Scientist: The target is a putative glycosyltransferase from Chloroflexota: MKLFKGKLALQQRVLPSYRVPFFDLLASHCENGMTLFAGQARSEEMIVSGSTQLAEHVEARNIHLLNGKFYLCYQTGFINWLEKSNPDALIVEANPRYLSTPFAAKWMHKRAKKVIGWGLGIPFSLKGRGVKGEGQKKFR

The starting design is a 66-residue minibinder: MKKLKKVRLTIRFTEHPGLVVVYDVLQVSDNTFIVGEGDDRQVDKLETFANEENPPYYFTVEEIED

What does the site offer?

Colleague: The target presents Ile63, Leu65 and Tyr74 on strands, with Leu99, helical Phe103 and a loop from Leu66 to Phe70. All structures and binding outcomes here are computed, not measured.

Scientist: In the binder, strand residue Tyr23 contacts target Leu66 and Phe139, strand residue Gln42 hydrogen-bonds to Leu66's backbone, and loop residue Phe49 grazes target Arg61. Would Tyr23 to Phe, Gln42 to Glu and Phe49 to Tyr bind better or worse?

Colleague: Neither; predicted binding is about the same, so the start remains the working design. Glu42 bonds to the target backbone at Asn67 and Gly68 instead, perhaps an even trade.

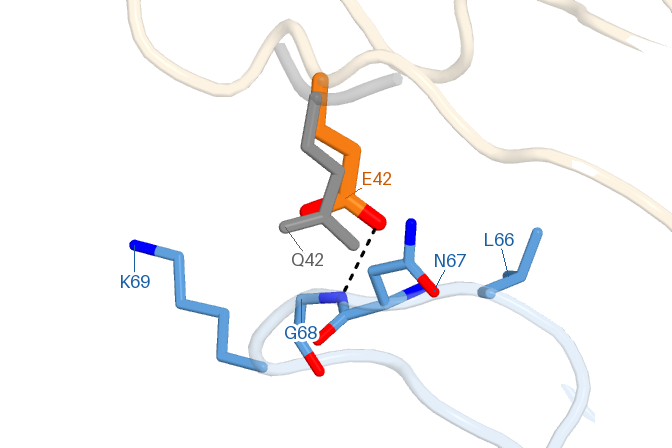
Gln42 to Glu near target Leu66 to Lys69, with the old side chain gray, the new orange and target residues blue. Dashes in these pictures mark polar contacts in a single prediction; a bond that most other predictions lack is treated as absent in the text.

Scientist: Should I prioritize Phe13 to Ala, Val20 to Phe, Leu46 to Ala and Phe49 to Leu? Phe13, on the first strand, rests against target Leu65, Tyr74 and Leu99; the others, in loops, make only glancing contact.

Colleague: No; predicted binding falls sharply, and no reliable complex emerges. Losing Phe13's ring may empty a hydrophobic patch, though that change isn't isolated.

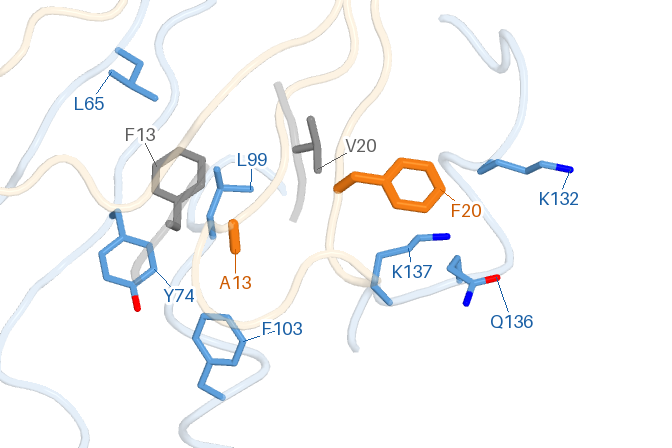
Phe13 to Ala and Val20 to Phe, with target Leu65, Tyr74, Leu99 and Gln136.

Scientist: Binder loop residue Glu15 hydrogen-bonds to target Tyr74 and Gly77. On strands, Val35 meets target Leu66, and Tyr57 meets Ile63 and Leu65. Following Glu15 to Gln, Val35 to Asp and Tyr57 to Phe, how does binding compare?

Colleague: It is predicted to be worse. Phe57 keeps its partners, but Gln15 and Asp35 scarcely reach theirs. Lost hydrogen bonds and a charge beside leucine could both contribute.

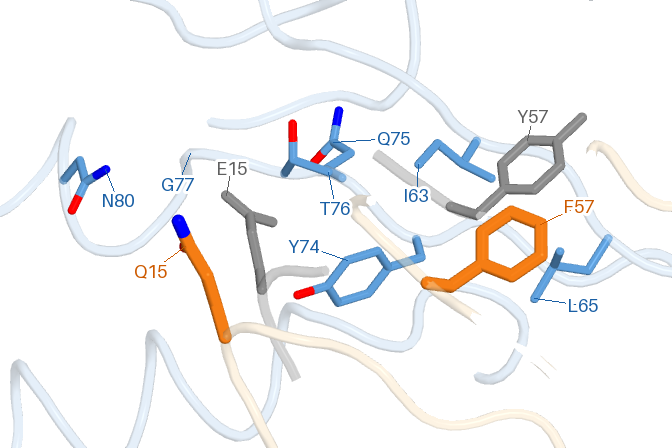
Glu15 to Gln and Tyr57 to Phe, with target Ile63, Leu65, Tyr74 and Gly77.

Scientist: Assess whether Val21 to Phe with Glu52 to Asn damages binding. Val21, on the second strand, touches target Phe139; loop residue Glu52 pairs with target Arg61.

Colleague: It does; predicted binding suffers badly, with no dependable placement. Asparagine cannot keep the salt bridge, and phenylalanine may crowd its neighbours.

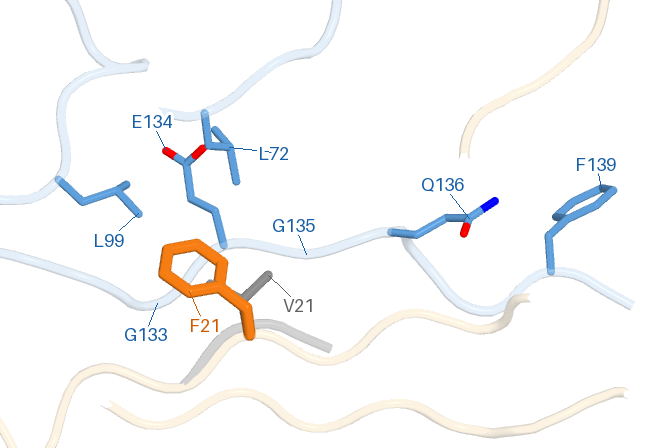
Val21 to Phe, with target Leu72, Leu99 and Phe139.

Scientist: What would you anticipate from Gly18 to Leu, Tyr23 to Ser, Glu37 to Lys and Asp44 to Glu? Loop residues Gly18 and Glu37 skim the target; Tyr23 and fourth-strand Asp44 contact its Leu66.

Colleague: Essentially no predicted change, so the working design stays. Glu44 adds hydrogen bonds to target Asn67, possibly offsetting lost contacts with target Phe70 and Phe139.

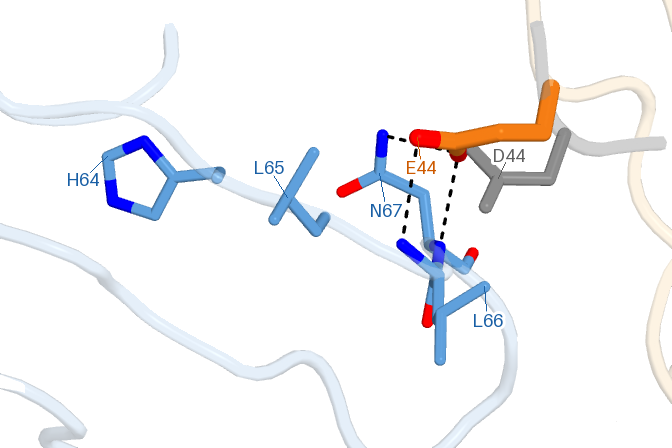
Asp44 to Glu, with target Leu65, Leu66 and Asn67.

Scientist: Binder loop residues His16 and Leu19 lie against target Tyr74 and Phe103; strand residue Asp24 salt-bridges target Arg140. Would His16 to Met, Leu19 to Thr and Asp24 to Trp bind better or worse?

Colleague: Worse, by prediction. The arrangement is uncertain, but reduced hydrophobic cover and the missing charge pair are plausible causes.

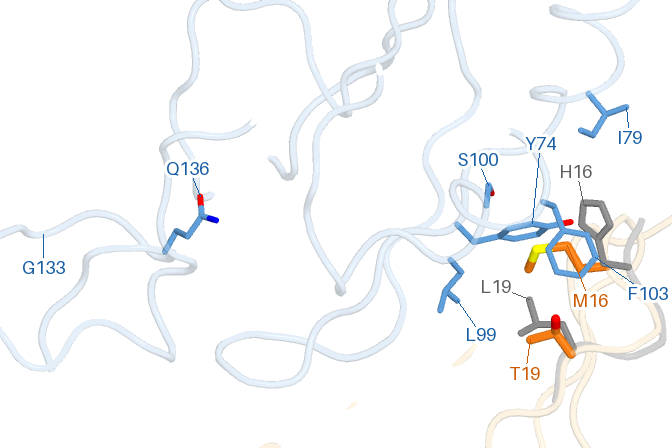
His16 to Met and Leu19 to Thr, with target Tyr74 and Phe103.

Scientist: Should I prioritize Val20 to Ile with Val21 to Phe? Val20 grazes target Gln136, while Val21 touches Phe139.

Colleague: No; predicted binding falls. Phe21 reaches target Leu72 and Leu99 while binder Phe13 loses Leu99, suggesting the rings compete for space.

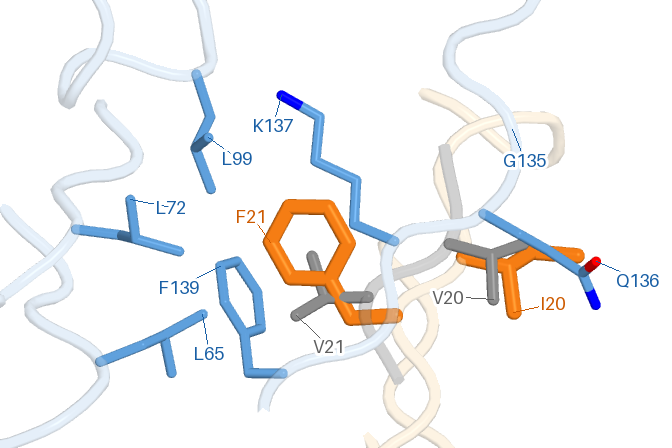
Val21 to Phe and Val20 to Ile, with target Leu72, Leu99 and Gln136.

Scientist: Binder Arg8, on the first strand, sits near target Lys138 and Arg140, and Val21 against Phe139. Following Arg8 to Lys and Val21 to Leu, how does binding compare?

Colleague: It is predicted to be better, and both enter the working design. The binder shifts, Lys8 makes no lasting contact, and Leu21 brushes target Leu65, Leu72 and Leu99. Reduced repulsion between positive charges may help, as may leucine's moderate size.

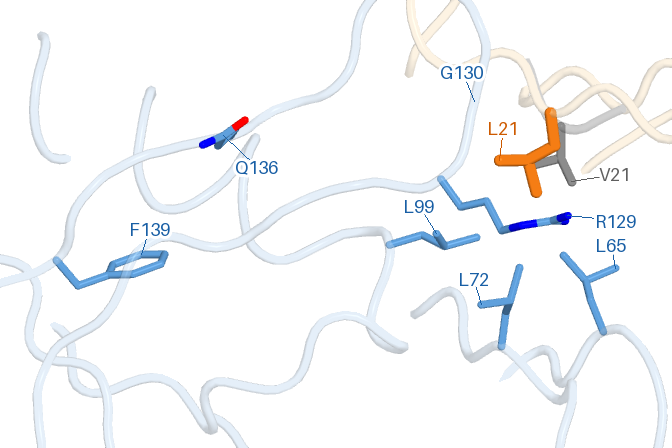
Val21 to Leu, with target Leu65, Leu72 and Leu99.

Scientist: Do Phe13 to Leu, Glu15 to Asn, His16 to Met and Gln42 to Asn damage binding? The first three surround target Tyr74; Gln42 now touches target Asn67.

Colleague: They do; modelled binding suffers greatly. The binder shifts, and although Met16 gains contacts, Leu13 loses target Leu65 and Leu99. Leucine may be too small to span that patch.

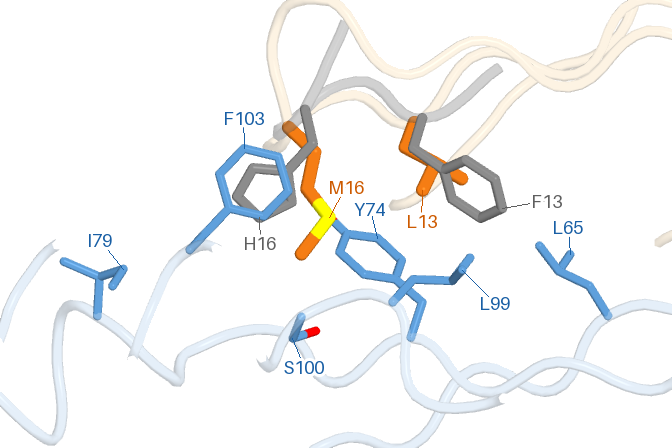
His16 to Met and Phe13 to Leu, with target Leu65, Tyr74, Leu99 and Phe103.

Scientist: What would you anticipate from Phe13 to Ile, Tyr23 to Phe, Asp44 to Asn and Tyr57 to Leu? Phe13 and Tyr57 share target Leu65, Tyr23 touches Leu66, and Asp44 bonds to Asn67.

Colleague: A predicted decline. Phe23 gains target Phe139, but Ile13 loses Leu65, Leu57 loses Ile63, and Asn44 loses the bond to Asn67's side chain. Aromatic rings probably cover the target's strand better.

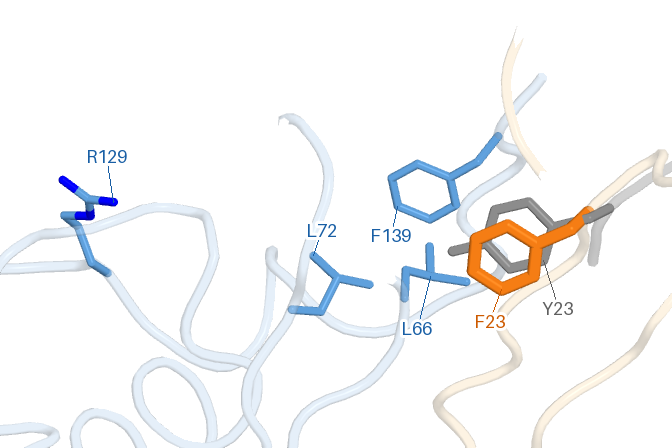
Tyr23 to Phe, with target Leu66 and Phe139.

Scientist: Would Phe13 to Lys, Gln42 to Ile and Val43 to Thr bind better or worse? Phe13 covers the hydrophobic patch; Gln42 touches target Asn67, which its strand neighbour Val43 only grazes.

Colleague: Far worse in the prediction, with no trustworthy docking. Burying lysine's charge among leucines would likely be costly.

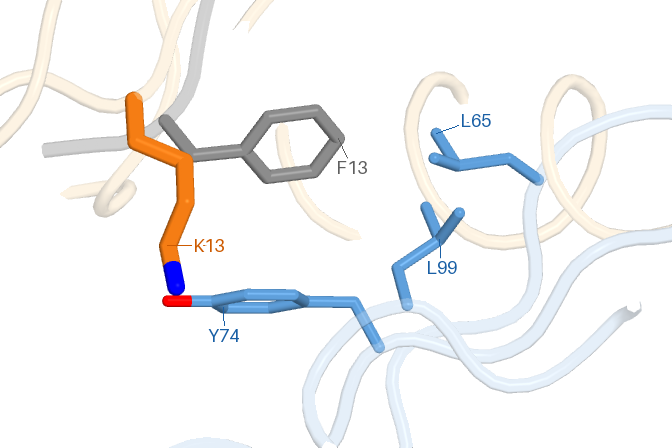
Phe13 to Lys, laid onto the earlier design's pose, with target Leu65, Tyr74 and Leu99.

Scientist: Should I prioritize Leu21 to Trp, Tyr23 to Val, Gln42 to Tyr and Asp44 to Asn? Leu21 brushes target Leu72; the others contact target Leu66 or Asn67.

Colleague: No; expected binding falls steeply. The new rings find contacts, but binder Asp40 loses target Lys69 and Phe70, and binder Glu15 its bond to Tyr74. Added bulk may displace useful polar pairings.

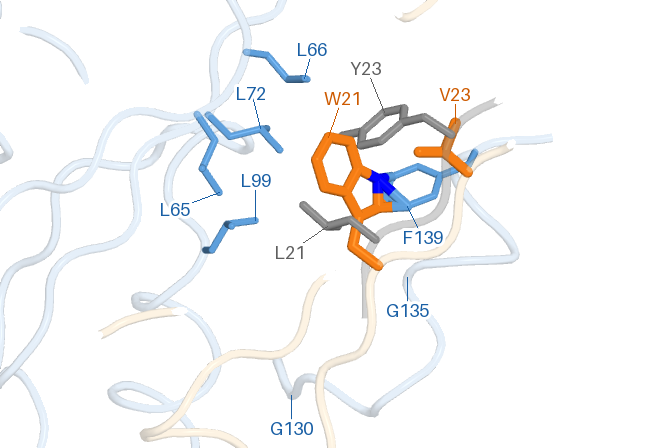
Leu21 to Trp and Tyr23 to Val, with target Leu66, Leu72 and Phe139.

Scientist: Binder Phe13 meets target Tyr74, loop residue Asp40 salt-bridges Lys69, and Asp44 bonds to Asn67. Following Phe13 to Tyr, Asp40 to His and Asp44 to Lys, how does binding compare?

Colleague: It is computed to be much worse, without a credible complex. Removing acids near target Lys69 may hurt, as may burying tyrosine's hydroxyl.

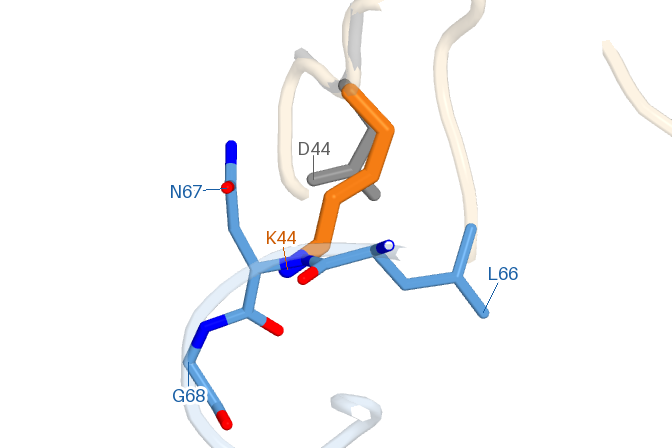
Asp44 to Lys, laid onto the earlier design's pose, with target Leu66, Asn67 and Gly68.

Scientist: Assess whether Val28 to Ile, Gln42 to Glu, Glu47 to Pro and Phe49 to Leu damage binding. Strand residue Val28 and loop residue Glu47 lack steady partners; Gln42 touches target Asn67, and Phe49 skims Arg61 and Ile63.

Colleague: They don't; predicted binding improves, and all are kept. The binder shifts: Glu42 bonds to the target backbone at Lys69 and Phe70, Pro47 meets target Leu65, and binder Lys45 pairs backbones with Leu66. Glu42 appeared earlier without a gain, so the combination may matter.

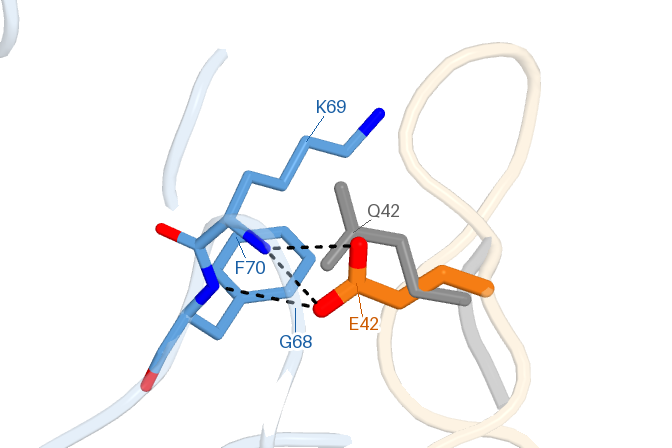
Gln42 to Glu, with the old binder laid onto the new pose beside target Gly68, Lys69 and Phe70.

Scientist: What would you anticipate from Val20 to Arg, Val35 to Tyr, Lys45 to Phe and Leu49 to Ala? Val20 has no steady partner, Val35 touches target Phe70, fourth-strand Lys45 bonds to Leu66 and Asn67, and Leu49 skims Ile63.

Colleague: A large predicted decline. Tyr35 moves to target Leu66, and Phe45 loses the backbone bonds, suggesting the strand no longer fits against the target's loop.

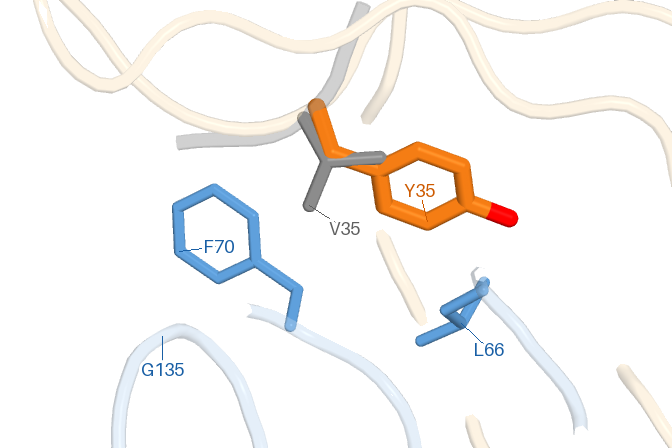
Val35 to Tyr, with target Leu66 and Phe70.

Scientist: Would Leu19 to Val, Tyr23 to Val, Val25 to Tyr and Lys45 to Tyr bind better or worse? Leu19 touches target Phe103, Tyr23 and Lys45 engage Leu66, and strand residue Val25 lacks a steady partner.

Colleague: Much worse, as modelled, with no convincing placement. Shorter side chains at 19 and 23 might leave gaps, but the cause is unresolved.

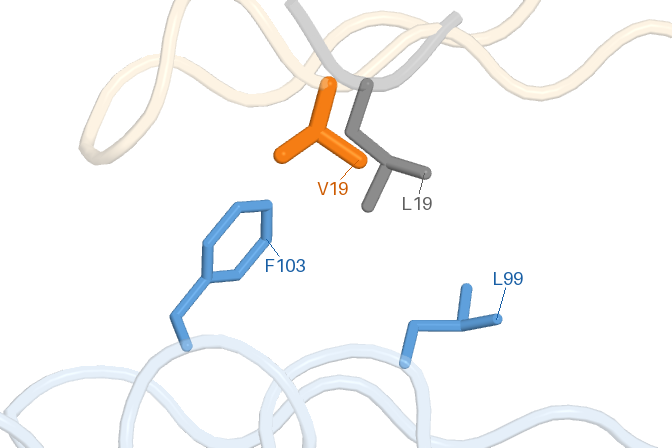
Leu19 to Val, with target Leu99 and Phe103.

Scientist: Should I prioritize Lys3 to Asn, Thr48 to Asn and Glu53 to Pro? All occupy binder loops without steady target contact.

Colleague: Yes; predicted binding rises greatly, and all are kept. The new residues also lack steady partners, and the contacts don't explain the gain. Proline might stiffen its loop.

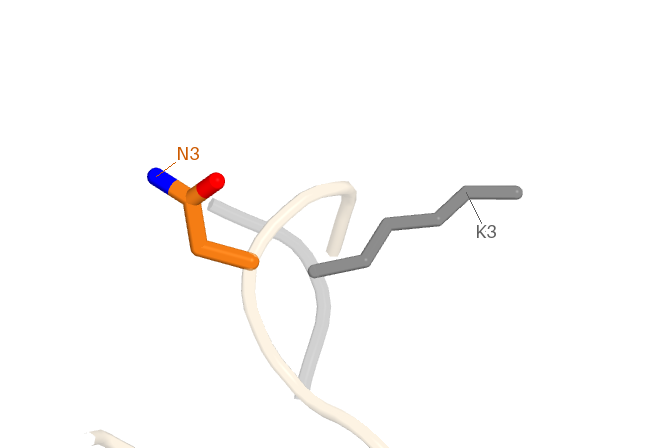
Lys3 to Asn, with no target residue close enough to draw.

Scientist: Which design is best overall?

Colleague: That one, predicted to bind far better than the start. It carries Asn3, Lys8, Leu21, Ile28, Glu42, Pro47, Asn48, Leu49 and Pro53: MKNLKKVKLTIRFTEHPGLVLVYDVLQISDNTFIVGEGDDREVDKLPNLANEPNPPYYFTVEEIED

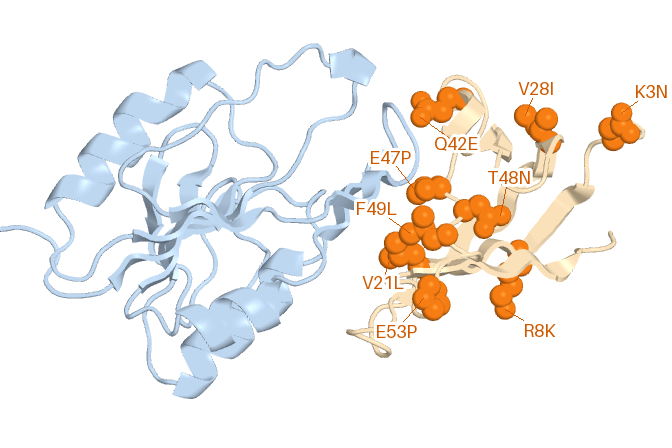
The final complex, with the target pale blue, the binder pale orange and changed side chains as orange spheres.

Scientist: What does this target want from a binder?

Colleague: The predictions favor hydrophobic and aromatic cover: binder Phe13 across target Leu65, Tyr74 and Leu99, binder His16 and Leu19 against Phe103, and binder Tyr57 over Ile63 and Leu65, with Pro47 alongside. At the target's loop, they favor a strand bonding through Lys45's backbone, acids at 40, 42 and 44, and compact Val35. Binder Asp40 and Glu52 pair with target Lys69 and Arg61, respectively. Loops outside the interface also seem to matter.

They disfavor variants that replace Phe13, remove those salt bridges, or put aromatic rings at binder positions 21 or 45. Every trial combines changes, so each single-position preference remains an inference.